A nanobody against an archaeal ribonuclease H-like protein

A proline sits in a loop of our target, a 14.7 kDa ribonuclease H-like protein from Archaea, offering a nonpolar ring beside a backbone that can form hydrogen bonds. What should a nanobody put against it and its neighbors? Every structure and outcome here is a computer prediction, with nothing measured at the bench.

The target: MLNVHIDGASRGNPGLSAIGIIIMKDDKVIKEHGEFIGVKTNNQAEYEALRRALEICSDLDREVNILSDSELLINQRNLKYRIRSQELKILSRQIAALEKNYDKITYKHVPRSKNRRADYLANKALDEYQRSNQFEYIDPN

The starting nanobody: QVQLVESGGGLVQAGGSLRLSCAASGFKFRILIAYWYRQAPGKEREWVAAIEWALGGTEYADSVKGRFTISRDNAKNTVYLQMNSLKPEDTAVYYCYVVSRGEYWGQGTQVTVSA

Backbone model:
């Protein structure tokens, strides 16, 4: 059984976005993943984090607990809220296909204070993107 | 010293096209992301389109998907909005918004679409 913390971060809505994923087994971190994902809305970034986590974990375990600070994501996956966005519907269908690889999945909301490592990985990926794509002009004076 | 100059607005009949430009100057660092926003009379300013500068990834508001195209020219530090199949509902002041190390807004350009 894996405990997987996910976070989607966006600087603007939409804005430059990244995901962070912490995969734990027996209270030990076994994998960390941060990834820049381009320009997305806050909710798209959260859904991308879930999609990527299910892709990575499918080779690790057939039982996974997904932990997110996104109430919208968690409530939509638990069928408490309808999905109205066309982009989120597309992502949701991709996620549903990935869910078929698992014997057990749970979706649990956690407070932001309990999701700090996933948040850190997402922001680190954004910071790395910004450093690698910025050029400074050398002032001749 | 940083300056954003929008142009290309005007009056156009429904079904017509306009191309907006936003020329950015005075930046010491490259643009990271650029946006178009619009504000109709009596409404809140709303996001229209966004482009990530380095790789060119784009996003659009649902109301303009398939009709509007955001693009940029790295050499000219200019962002564009190609607006096709214009509707009276697209009537608004259009604003360029650019993020580098700081955040910068243009003064806006009026777009008016007559029935």
């Amino acid at each position: 059984m894996l405990n997987v913390h996910i976070d989607g971060a966006s600087r603007g809505n939409p804005g430059l976005s990244a995901i962070g994923i912490i995969i734990m087994k027996d209270d030990k971190v076994i994998k960390e993943h941060g990834e820049f994902i381009g320009v997305k809305t806050n909710n798209q970034a959260e859904y991308e984090a879930l999609r990527r986590a299910l892709e990575i974990c499918s080779d690790l375990d057939r039982e996974v607990n997904i932990l997110s600070d996104s109430e919208l994501l968690i409530n939509q996956r638990n069928l408490k809220y309808r999905i109205r966005s066309q982009e989120l519907k597309i992502l949701s269908r991709q996620i549903a296909a990935l869910e078929k690889n698992y014997d057990k999945i749970t979706y649990k909301h956690v407070p932001r204070s309990k999701n700090r490592r996933a948040d850190y990985l997402a922001n680190k990926a954004l910071d790395e993107y910004q450093r690698s794509n910025q050029f400074e002009y050398i002032d001749p004076n | 010293q940083v300056q954003l100059v929008e142009s290309g607005g005007g009056l156009v009949q429904a079904g017509g096209s306009l191309r907006l430009s936003c020329a950015a100057s005075g930046f010491k660092f490259r643009i990271l992301i650029a946006y178009w926003y619009r504000q109709a009379p009596g409404k809140e300013r709303e996001w229209v389109a966004a482009i990530e500068w380095a790789l060119g990834g784009t996003e659009y508001a649902d109301s303009v998907k398939g009709r509007f195209t955001i693009s940029r020219d790295n050499a000219k530090n200019t962002v564009y909005l190609q607006m096709n199949s214009l509707k009276p509902e697209d009537t608004a002041v259009y604003y360029c918004y650019v993020v580098s190390r700081g955040e910068y807004w243009g003064q806006g350009t009026q777009v008016t679409v007559s029935a």

Numbering is sequential along each chain, with no antibody scheme applied. Every substitution is made in the binder's template, the best design so far.

We begin with A50R in CDR2, where the alanine just grazes the target's Pro14 and Val39. Is binding preserved? No, it is predicted to fall sharply. The variant finds no reliable placement, probably because a long, charged arginine cannot fit beside these nonpolar residues.

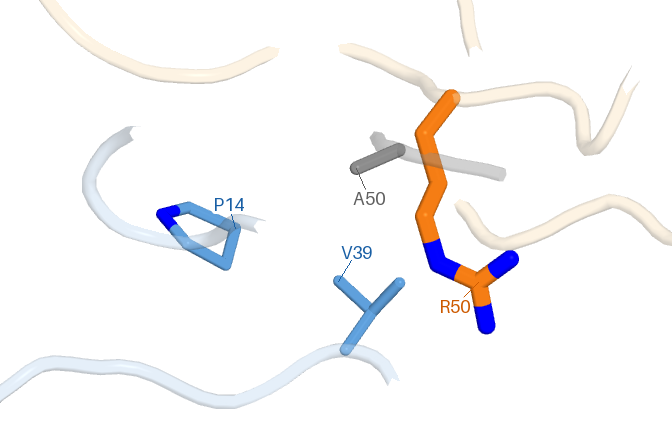
A50R beside the target's Pro14 and Val39, with the old side chain gray, the new one orange and target residues blue. The close-ups each come from a single predicted structure, whose polar contacts are dashed; the text follows the consensus of the predictions, so the two can differ.

F27L in CDR1 and R101K in CDR3 replace residues that brush the target's Tyr137 and Gln134, respectively. Can you tell me whether they compromise binding? They don't; they strengthen it in the prediction, and both enter the template. Their contacts stay faint, while the binder's Phe29 gains the target's Phe135. The contacts offer no clear explanation, and neither substitution can be credited alone.

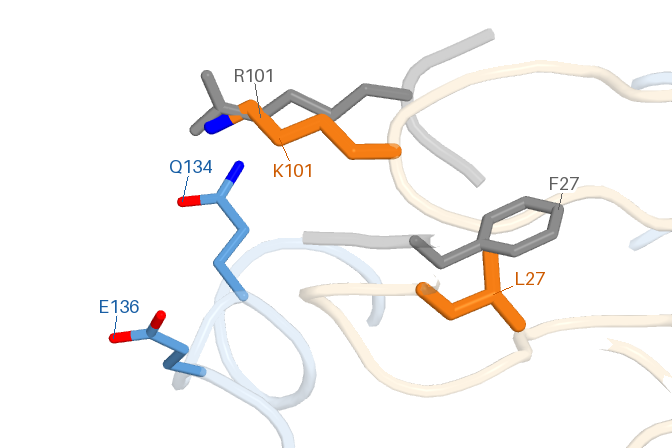
F27L and R101K, with the target's Gln134 and Glu136.

Y35I, in CDR1, replaces a tyrosine that rests on the target's Pro14 and hydrogen-bonds to its backbone. Is the binder improved? Computationally it appears so, and we keep Ile35. The isoleucine still lies against the proline, and the binder's Glu59 gains a hydrogen bond to the target's Gln44. A compact hydrophobic side chain may suit the ring well enough to outweigh the tyrosine's lost bond.

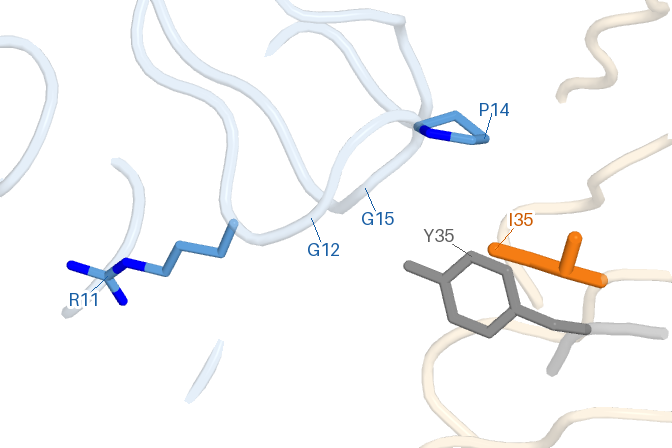
Y35I near the target's Arg11, Gly12, Pro14 and Gly15.

S100T changes a CDR3 serine whose backbone hydrogen-bonds to the target's Gln134. How does this variant stack up against the template? Roughly level in predicted binding, so serine stays. Threonine makes no lasting contact, and the binder's Ile33 loses the target's Val39. Apparently the bond to Gln134 is dispensable.

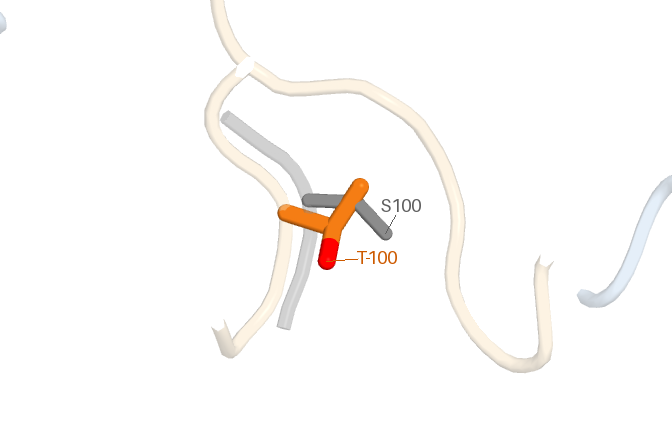
S100T, with no target residue close enough to be drawn.

I35Y replaces the isoleucine on the target's Pro14, and I51V shortens a CDR2 residue that skims the target's Val39. Would ordering this pair give us a better binder? No, we expect a worse one. Tyr35 recovers its hydrogen bond, but Val51 has no stable contact, and the binder's Glu59 loses its bonds to the target's Lys40 and Gln44. The earlier comparison at position 35 makes tyrosine the likely cause, though valine may contribute.

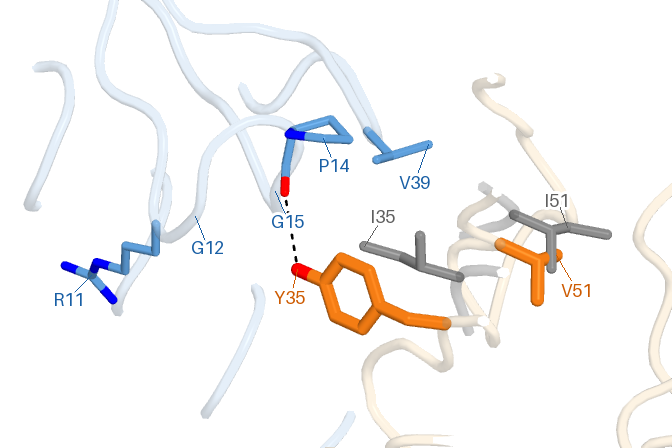
I35Y and I51V, with the target's Pro14, Gly15 and Val39.

F29H replaces a CDR1 ring lying against the target's Phe135 and Glu136, while A50L enlarges the alanine near the target's Pro14 and Val39. Does binding survive? In the model it is greatly reduced, with no convincing arrangement of the complex. Crowding at position 50 would fit both this and the arginine result, but the histidine could share the blame.

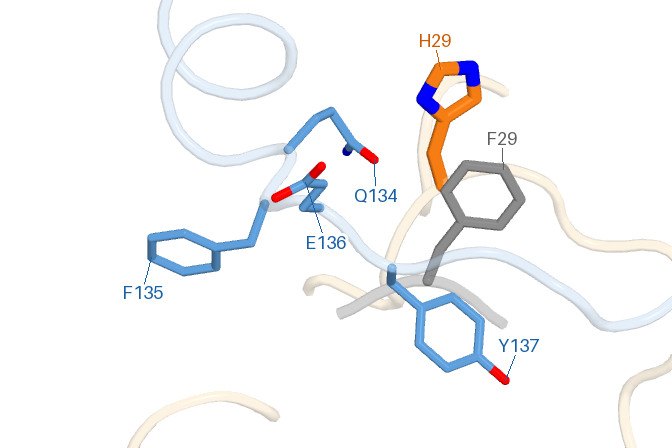
F29H beside the target's Gln134, Phe135, Glu136 and Tyr137.

Now take L27W and L32Y in CDR1. Leu27 grazes the target's Tyr137, while Leu32 nestles among the target's Leu16, Gln130, Asn133 and Gln134. Is binding compromised? Yes, predicted binding suffers badly. Trp27 remains peripheral, and Tyr32 hydrogen-bonds to the Gln130 backbone but loses Gln134. The binder's Arg30 and Ser100 also lose their backbone hydrogen bonds to the target. The tyrosine may wedge the loop away, although the tryptophan's effect cannot be separated.

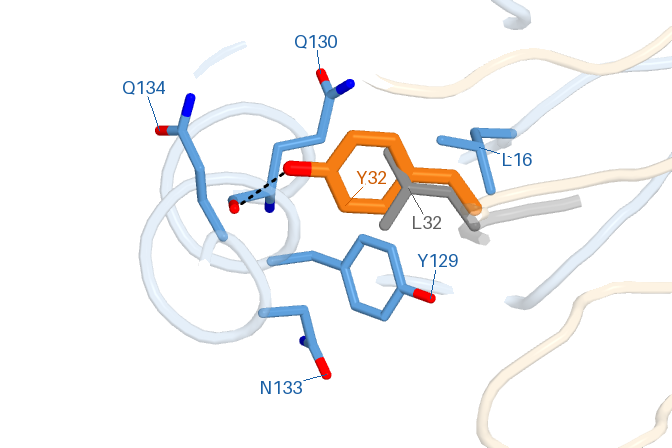
L32Y among the target's Leu16, Tyr129, Gln130, Asn133 and Gln134.

R30Y and L32P change that same leucine and a CDR1 arginine that lies against the target's Phe135, the two backbones hydrogen-bonded. Do they improve the binder? It appears not; modelled binding worsens greatly, and no trustworthy complex emerges. Proline restricts the backbone and could distort the loop, but the tyrosine may also matter.

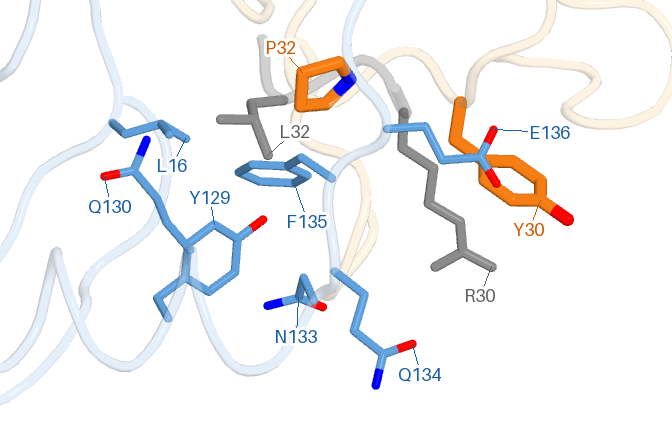
L32P and R30Y, with the target's Leu16, Gln130, Gln134 and Phe135.

In CDR2, I51V is paired with E52P. The isoleucine skims the target's Val39, while the glutamate touches the target's Phe36, Val39 and Tyr129 and hydrogen-bonds to that tyrosine. Where does this variant stand against the template? Far behind in predicted binding, with no dependable position on the target. Proline cannot supply glutamate's hydrogen bond and may bend CDR2, though it is not tested alone.

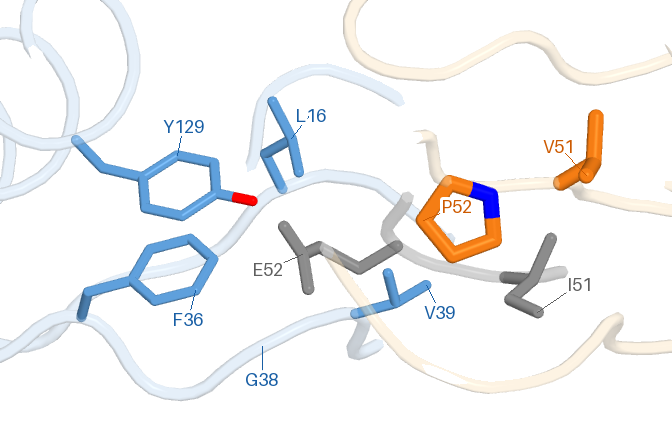
E52P and I51V, with the target's Leu16, Phe36, Val39 and Tyr129.

L32T alone replaces the leucine seated among the target's Leu16, Gln130, Asn133 and Gln134. Would it be a better binder to order? No, a worse one by prediction. Threonine only brushes the target's Leu16, Tyr129 and Asn133, and the binder's Ser100 loses its hydrogen bond. This shorter, more polar side chain probably underfills the space.

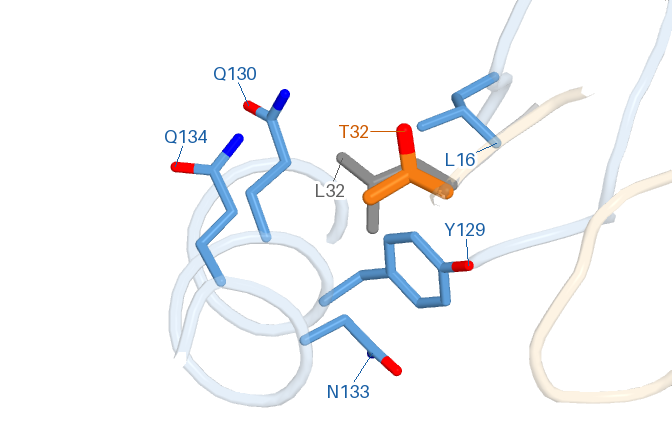
L32T among the target's Leu16, Tyr129, Gln130, Asn133 and Gln134.

F29L removes the aromatic ring from beside the target's Phe135 and Glu136. Is binding preserved? Yes, computed binding is essentially unchanged, and the template keeps phenylalanine. Leucine touches the target's Gln134 and Glu136, and the backbone of the binder's Arg30 gains a bond to Gln134, while its Leu32 loses the target's Asn133. The trade seems even, suggesting that the ring is optional.

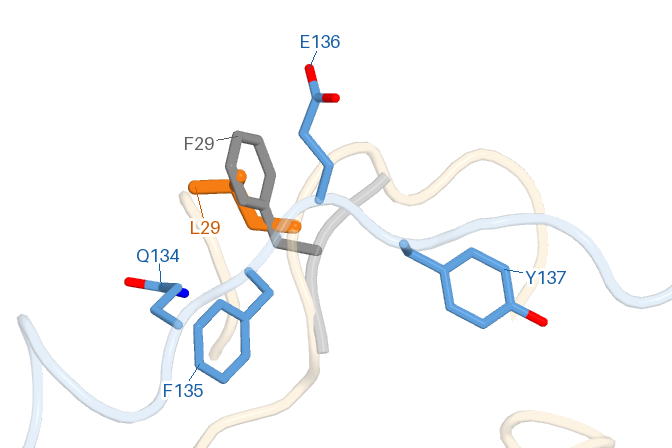
F29L beside the target's Gln134, Phe135, Glu136 and Tyr137.

Now combine F29L with S100Y, changing both that ring and the serine bonded to the target's Gln134. Can you tell me whether binding is compromised? Yes, it is predicted to weaken. Leu29 touches only Gln134, and Tyr100 scarcely reaches it. Since F29L alone is neutral, the tyrosine is implicated, at least in this pairing. Bulk is a likelier cause than the missing bond, which threonine loses harmlessly.

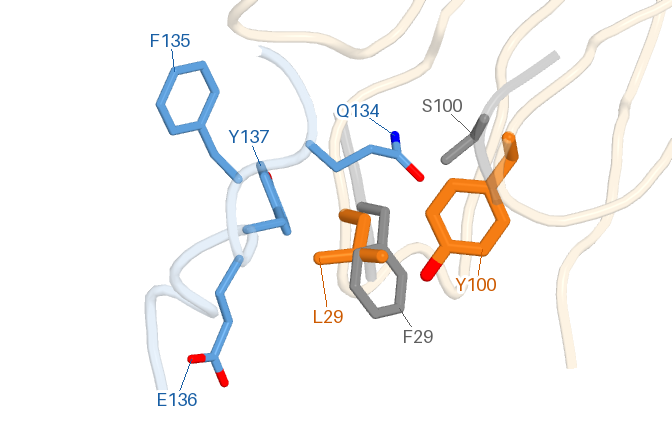
F29L and S100Y, with the target's Gln134, Phe135, Glu136 and Tyr137.

E59L replaces a CDR2 glutamate that lies against the target's Val39 and Lys40, forms a salt bridge with that lysine, hydrogen-bonds to the target's Gln44 and sits near its like-charged Glu87. Is the binder improved? The prediction says so, and Leu59 joins the template. Leucine covers the target's Pro14, Val39 and Lys40, and the binder's Arg30 gains the target's Tyr137. Nonpolar contact, perhaps with relief from charge repulsion, seems worth more than the polar bonds.

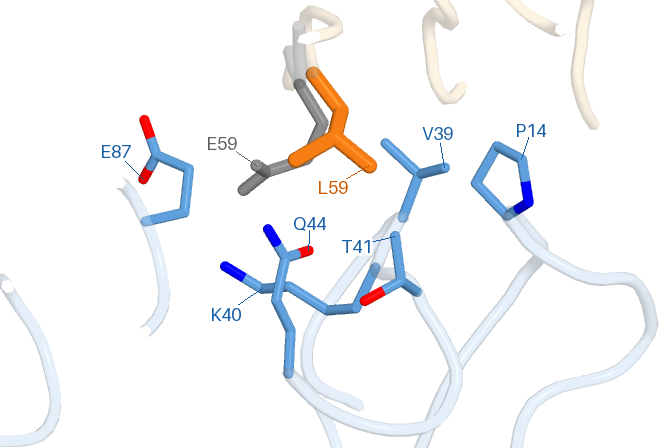
E59L with the target's Pro14, Val39, Lys40, Gln44 and Glu87.

T58P changes a CDR2 threonine grazing the target's Val39, and L59D replaces the leucine covering the target's Pro14, Val39 and Lys40. How does the pair stack up? Far behind the template in computed binding, with no credible docking. Aspartate puts charge on a largely nonpolar patch and proline may strain the backbone; either could be responsible.

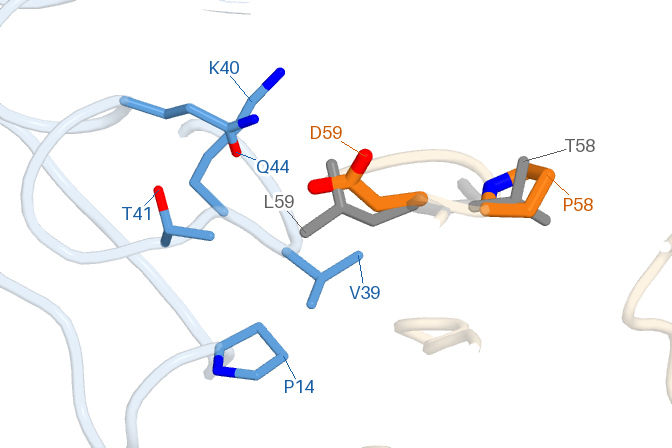
L59D and T58P laid onto the earlier design's pose, beside the target's Pro14, Val39 and Lys40.

L59Q swaps that same leucine for a neutral, polar side chain. Would ordering it get us a better binder? No, we expect a worse one. Glutamine hydrogen-bonds to the target's Gln44 and Val39 backbone but gives up Pro14 and Lys40. Leucine's advantage therefore seems to come from nonpolar coverage, beyond simply removing a charge.

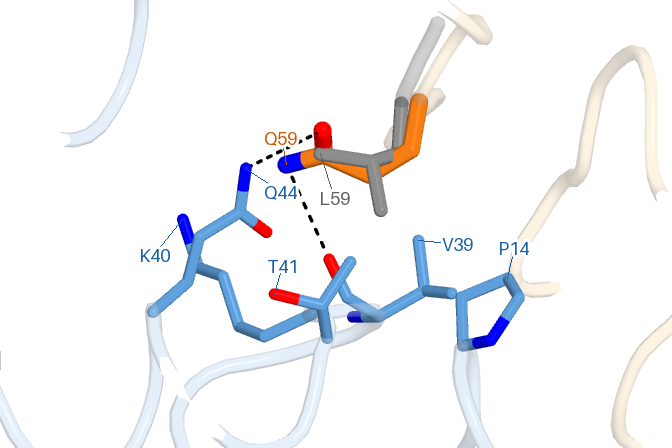
L59Q with the target's Pro14, Val39, Lys40 and Gln44.

L27I reshapes the CDR1 leucine that brushes the target's Tyr137. Is binding preserved? Yes, essentially so in the prediction, and leucine stays. Isoleucine makes the same faint contact, probably too peripheral for its branching to matter.

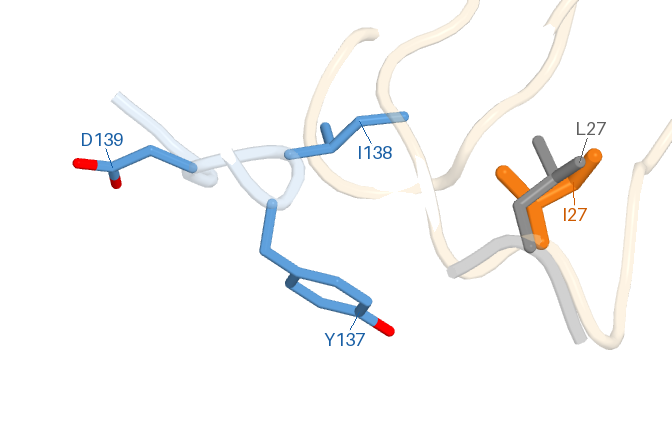
L27I near the target's Tyr137, Ile138 and Asp139.

The best design thus carries F27L, Y35I, E59L and R101K, and is predicted to bind far better than the start, through a confidently modelled interface.

Its sequence: QVQLVESGGGLVQAGGSLRLSCAASGLKFRILIAIWYRQAPGKEREWVAAIEWALGGTLYADSVKGRFTISRDNAKNTVYLQMNSLKPEDTAVYYCYVVSKGEYWGQGTQVTVSA

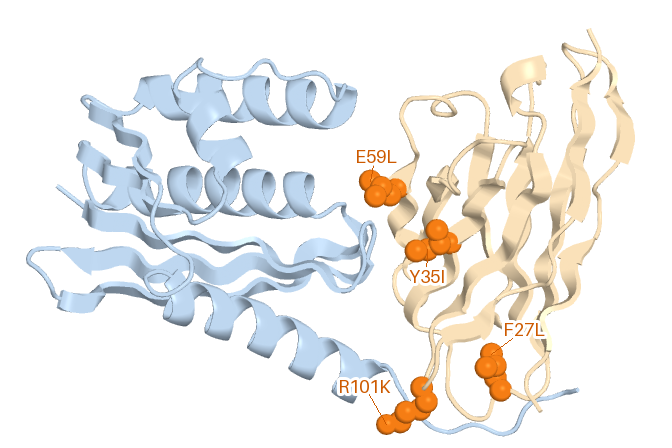
The whole final complex, with the target pale blue, the binder pale orange and side chains that differ from the start as orange spheres.

So what does this target want? The predictions favor aliphatic side chains around its Pro14 and Val39: isoleucine at binder position 35 and leucine at 59, alongside the binder's Ile33 and Trp47, with a small alanine at 50. They favor leucine at 32 to fill the space by the target's Leu16 and Gln130. The best design also retains Glu52 bonded to the target's Tyr129, Lys65 paired with its Glu87, and the backbones of Lys28 and Arg30 bonded to its Tyr137 and Phe135, though none of these binder residues is tested alone.

There is some freedom at binder positions 27, 29 and 100, which accept isoleucine, leucine and threonine, respectively. The predictions argue against bulk at 50 and probably 100, polar side chains at 59, shrinking or probably enlarging Leu32, and, less cleanly, prolines at 32, 52 and 58. Around the target's Pro14, they favor a snug nonpolar fit over an extra hydrogen bond.